# A helical minibinder against ribosomal protein uL23

The binder covers a hydrophobic patch on large ribosomal subunit protein uL23, formed by isoleucine, leucine and phenylalanine side chains. A strand carrying lysine and arginine runs along one edge, and other polar residues lie around the rim.

Target sequence: MNPHQIIKRPLITEKNTNLMRFNKYSFEVDRNATKPQIKRAIEEIFNVRVTAVHTMNVRGKLRRRGRQYGYTADWKKAIVTLAEGDRIDLFEGA

Starting binder, 65 residues: PSPAEAARLRQRIRNYRKALRLFLRFRRNHIAEHGGEMDPELRAIDALIRAARRKIREARRALRQ

The target's patch comprises Ile7, Ile45, Phe46, Leu90 and Phe91, and its strand contributes Lys8, Arg9 and Pro10. Helix 1 of the binder lies across this surface, with helix 2 alongside. All structures and effects are computed rather than measured, each effect by comparing predicted interfaces. Each candidate is made from and judged against the baseline, the best design so far.

## The hydrophobic patch and its rim

The first candidate carries N29I in helix 1, where Asn29 only grazes target Lys8. Applied to this binder, N29I is predicted to be highly detrimental to binding. No reliable pose emerges, so contacts cannot explain the result. A branched, nonpolar side chain may be ill suited to this polar edge. Asn29 stays.

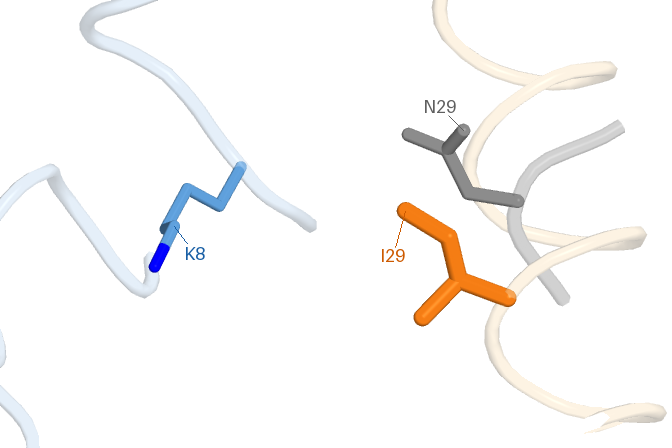
N29I beside target Lys8, with the old side chain in gray, the new one in orange and the target in blue. Here and below, any dashes link polar atoms that lie close in one sampled model; a bond that most other predictions lack is treated as absent in the text.

A19L enlarges a helix 1 alanine that rests on target Phe46. Relative to the baseline, the change seems to disfavor the modelled complex and is dropped. The binder can no longer be placed with confidence. Leucine matches the patch chemically, so its reach is the more likely problem.

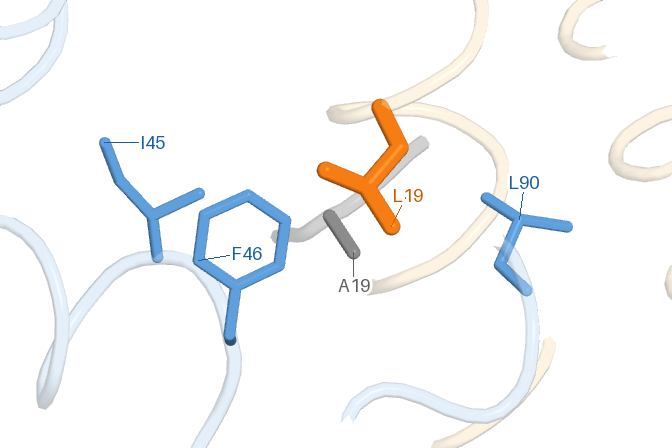
A19L with target Ile45, Phe46 and Leu90.

In helix 2, A52Y replaces an alanine that lies against target Leu90. This change is expected to hurt binding. The resulting pose is uncertain, but a phenol ring plausibly needs more room than the methyl group leaves. Ala52 is retained.

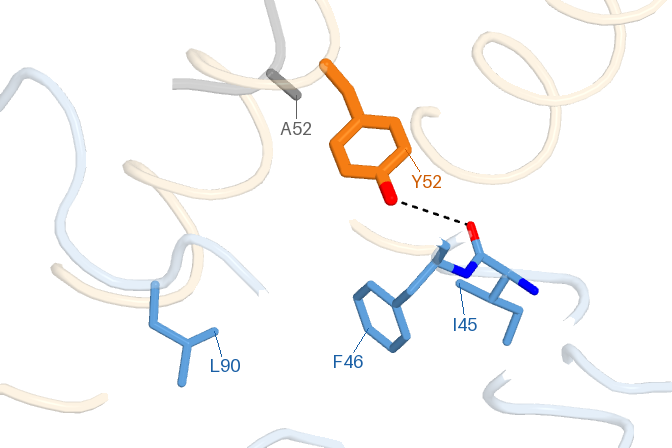
A52Y with target Ile45, Phe46 and Leu90.

L22R alters the middle of helix 1's contact face, where Leu22 nestles among target His4, Ile7, Ile45 and Phe46. The change is predicted to be severely detrimental to binding and is discarded. No dependable arrangement of the chains is found. Arginine would probably bury a charge among nonpolar groups that cannot replace the water around it.

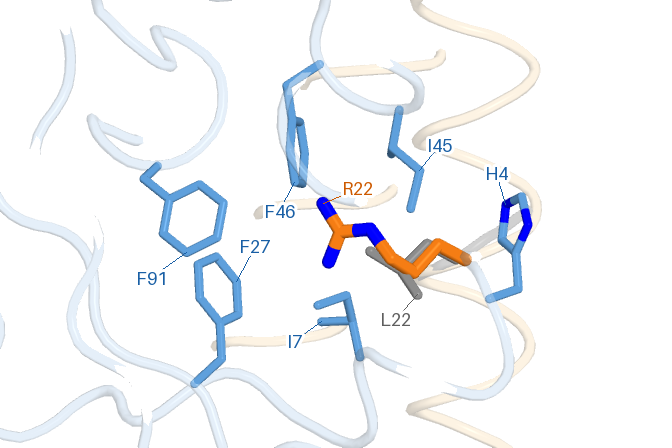
L22R laid onto the earlier design's pose, with target His4, Ile7, Phe27, Ile45, Phe46 and Phe91.

## The basic strand

N29R returns to the binder asparagine that brushes target Lys8. Relative to the baseline, it appears to favor complex formation in the prediction. Arg29 lies along Lys8 and forms a hydrogen bond to its backbone. Although both residues are positive, arginine's length may let it reach a backbone carbonyl while keeping the charges apart. This candidate becomes the baseline.

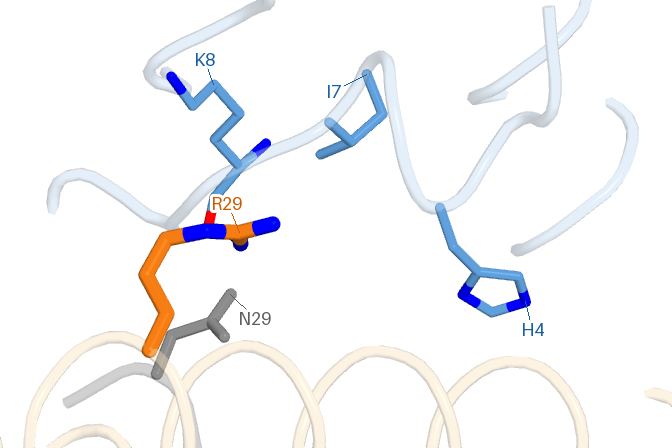
N29R with target His4, Ile7 and Lys8.

E41Q removes the charge from a helix 2 glutamate that forms a salt bridge with target Arg9. It is predicted to hurt binding. Gln41 instead makes a hydrogen bond to the backbone of target Pro10. Because the two side chains are nearly the same size, the lost charge pairing is the likely cause. Glu41 stays.

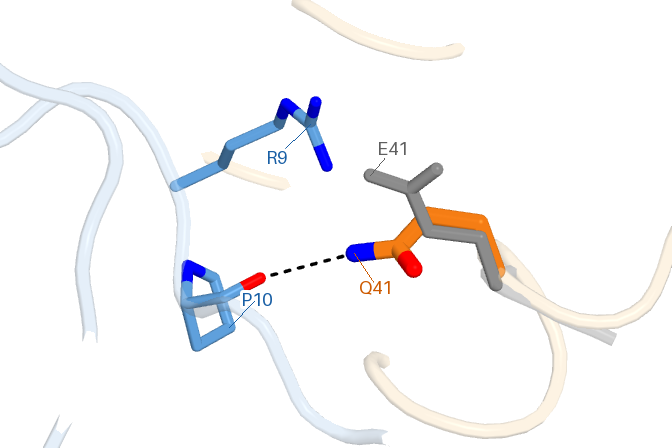
E41Q with target Arg9 and Pro10.

R29D reverses the charge of the binder arginine that rests on target Lys8 and bonds to its backbone. In this binder, the change is predicted to be detrimental. Asp29 makes no lasting contact with the target, although binder Arg25 gains a hydrogen bond to the backbone of target His4 and binder Ala51 meets target Leu90. Aspartate is short and cannot donate a hydrogen bond to a carbonyl, which may outweigh any attraction to the basic strand. The baseline keeps Arg29.

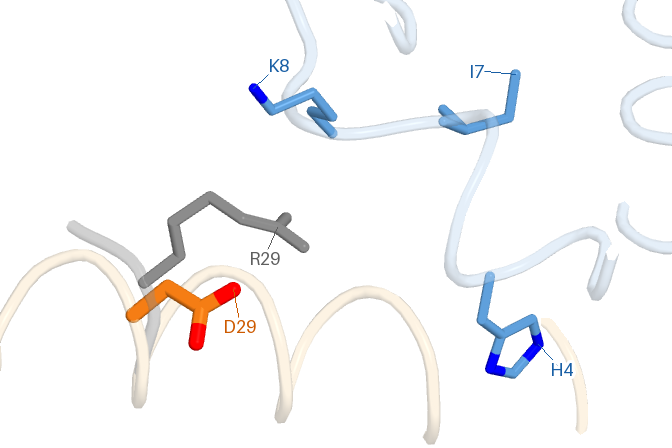
R29D with target His4, Ile7 and Lys8.

## Helix 1 against the target's helices

L22R is next made in the design carrying Arg29, where Leu22 still contacts target His4, Ile7, Ile45 and Phe46. Against this baseline, it seems to strongly disfavor the computed complex. The pose is again unresolved, which suggests that an added bond at the edge cannot offset a charge in the nonpolar center. Leu22 remains.

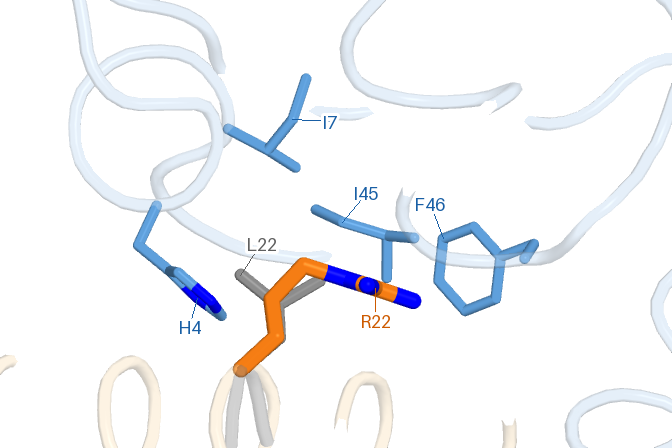
L22R overlaid on the earlier design's pose, with target His4, Ile7, Ile45 and Phe46.

R25H replaces a helix 1 arginine that, in the current baseline, simply leans on target His4. The change is expected to help binding. His25 touches the same residue, so the contacts offer no clear explanation. A compact ring may settle against the target's imidazole more readily than a long, flexible, charged chain. His25 is carried forward alongside Arg29.

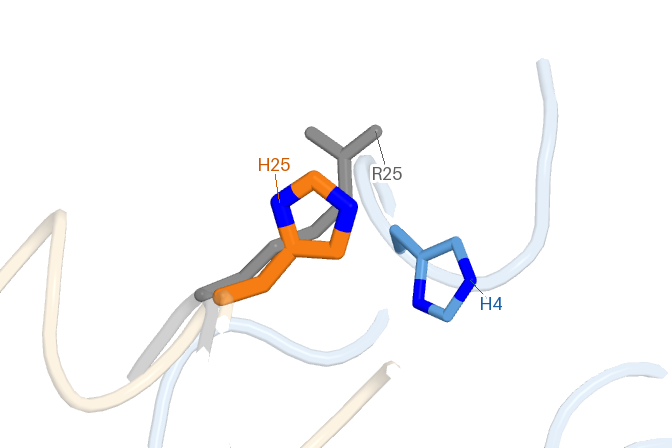
R25H with target His4.

A19P puts proline in place of the binder alanine that sits on target Phe46. Applied to this binder, A19P is predicted to be beneficial for binding. Pro19 keeps that contact and also reaches target Ile45 and Leu90. Its ring adds nonpolar surface close to the backbone, perhaps filling a shallow space that the longer leucine would overrun. Proline usually strains a helix, so the result is best read as particular to this site. Pro19 joins the baseline.

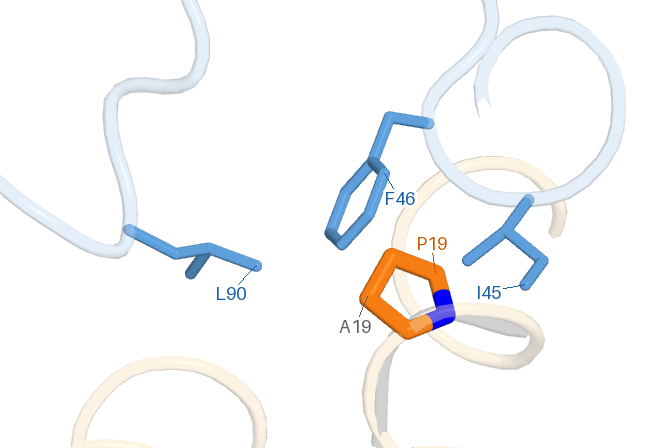
A19P with target Ile45, Phe46 and Leu90.

## Around target Pro10 and Asn47

L48M changes a helix 2 leucine that contacts target Phe91. Relative to the baseline, it seems to leave predicted complex formation essentially unaffected. Met48 touches target Pro10 as well as Phe91, and binder Ala51 meets target Leu90, while binder Tyr16 loses its hydrogen bond to target Asp89. These shifts may roughly cancel, and the change is not adopted.

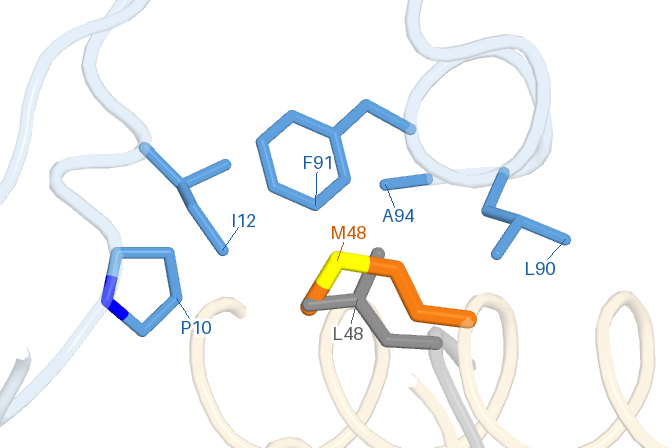
L48M with target Pro10, Ile12, Leu90, Phe91 and Ala94.

F26I exchanges a helix 1 phenylalanine that spreads over target Ile7, Lys8, Arg9 and Pro10. It is computed to help binding. Ile26 touches only Lys8 and Arg9, so added contact does not account for the gain. A smaller hydrophobic side chain may let the helix sit more comfortably against the strand. The baseline now includes Ile26.

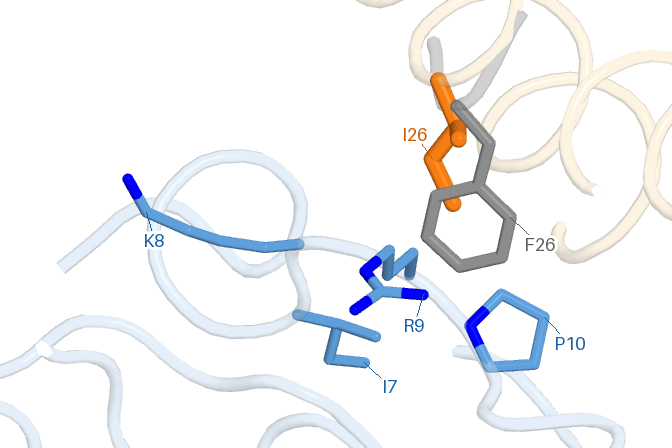
F26I with target Ile7, Lys8, Arg9 and Pro10.

N15Q lengthens the helix 1 asparagine that lies against Asn47, in a target loop. The change is predicted to be neutral for binding. Gln15 keeps the same partner, suggesting that this rim position accepts an amide of either length. Asn15 stays.

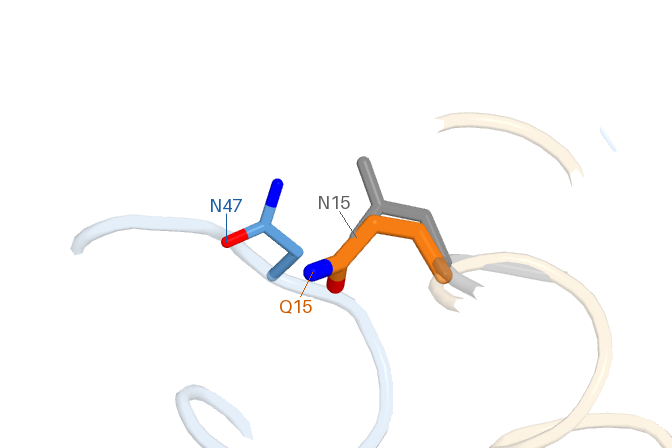
N15Q with target Asn47.

L48A trims binder Leu48, which in the present baseline reaches target Pro10, Phe91 and Ala94. Compared with that design, it appears to leave the modelled complex about as favorable. Ala48 retains only Phe91, while binder Ala44 and Ala51 come against target Ile12 and Leu90, respectively. Helix 2 may redistribute its packing, which would fit its tolerance of both methionine and alanine. Leu48 is kept.

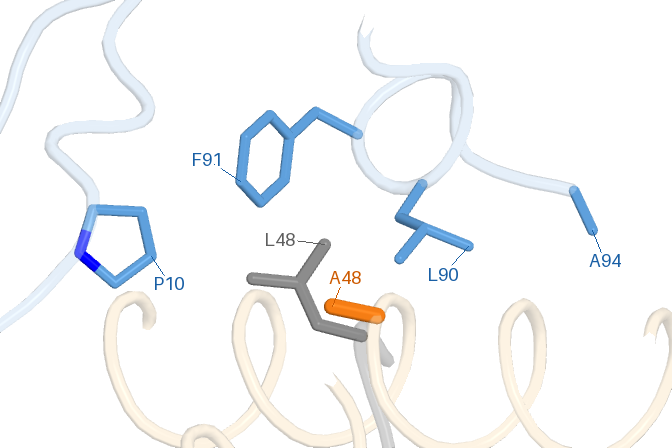
L48A with target Pro10, Leu90, Phe91 and Ala94.

## Along the contact face of helix 1

R29N restores the starting asparagine in place of the binder arginine that lies along target Lys8 and bonds to its backbone. It is not expected to change binding appreciably. Asn29 holds no stable contact with the target, so the contacts do not explain why arginine's earlier advantage disappears. The intervening changes at binder positions 19, 25 and 26 may have made its bond less important. Arg29 remains in the baseline.

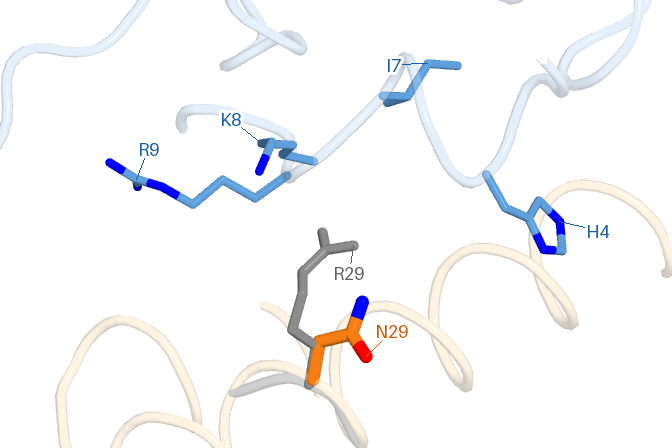
R29N with target His4, Ile7, Lys8 and Arg9.

K18R swaps one basic residue for another where binder Lys18 rests on target Ile45. Applied here, it is predicted to be neutral for binding. Arg18 keeps that contact and adds a hydrogen bond to the backbone of target Glu44. Binder Asn15 also gains a bond to target Asn47, while binder Leu48 parts from target Pro10. Hydrogen bonds at the rim compete with water and may yield little net gain. Lys18 is retained.

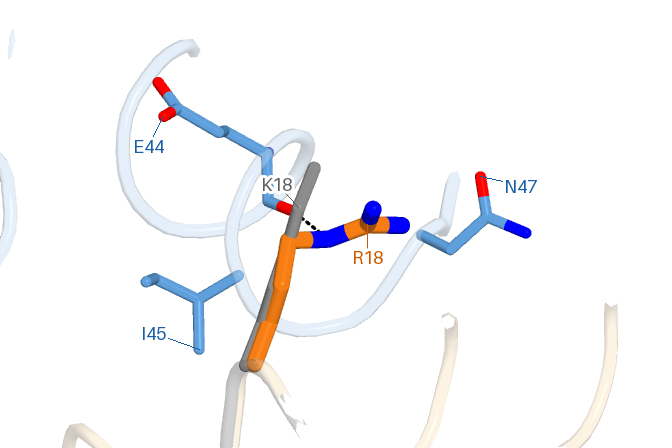
K18R with target Glu44, Ile45 and Asn47.

F23M replaces the binder phenylalanine seated against target Phe46, Leu90 and Phe91. Relative to the baseline, it seems to disfavor complex formation in the prediction. Met23 finds no consistent partner, and the salt bridge from binder Lys55 to target Asp89 is lost, although binder Asn15 gains a hydrogen bond to target Asn47. A broad, rigid ring probably fills this aromatic site better than a flexible chain. Phe23 stays.

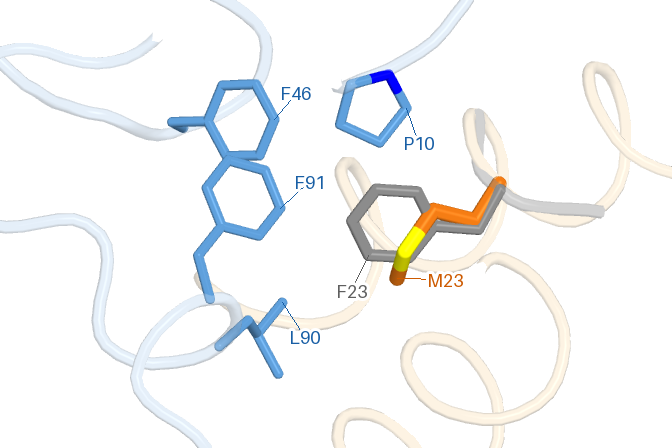
F23M with target Pro10, Phe46, Leu90 and Phe91.

## The whole interface

The best design combines A19P, R25H, F26I and N29R. It is predicted to bind far better than the starting binder, and its interface is modelled with confidence.

Final sequence: PSPAEAARLRQRIRNYRKPLRLFLHIRRRHIAEHGGEMDPELRAIDALIRAARRKIREARRALRQ

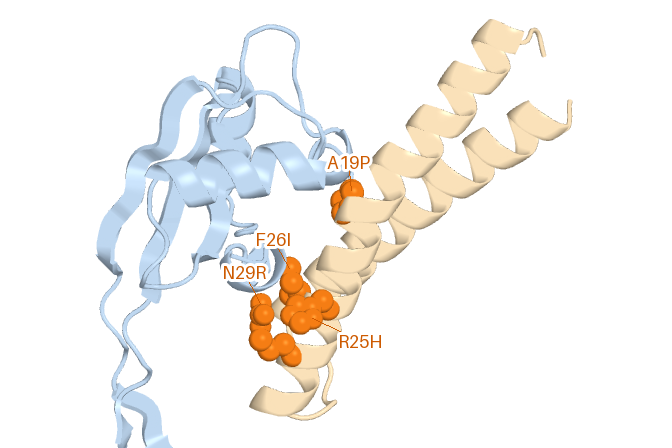
The final complex, with the target in pale blue, the binder in pale orange and the side chains that differ from the start as orange spheres.

The predictions favor a closely fitted nonpolar center on helix 1. Binder Leu22 covers target Ile7, Ile45 and Phe46, and the aromatic Phe23 meets target Phe46, Leu90 and Phe91. Around them, compact side chains do best: proline at binder position 19, histidine at 25 and isoleucine at 26, with alanine at 52 on helix 2.

At the basic strand, the predictions favor an acidic residue at binder position 41 to pair with target Arg9. Arginine at binder position 29 can reach the backbone of target Lys8, though asparagine does about as well in the final design. Binder Tyr16 and Lys55 both engage target Asp89, but their importance is untested. Binder positions 15, 18 and 48 tolerate the substitutions tried.

The changes to avoid most, according to the predictions, are arginine at binder position 22 and isoleucine at 29. Also disfavored are leucine at 19, tyrosine at 52, aspartate at 29, and the loss of either the ring at 23 or the charge at 41.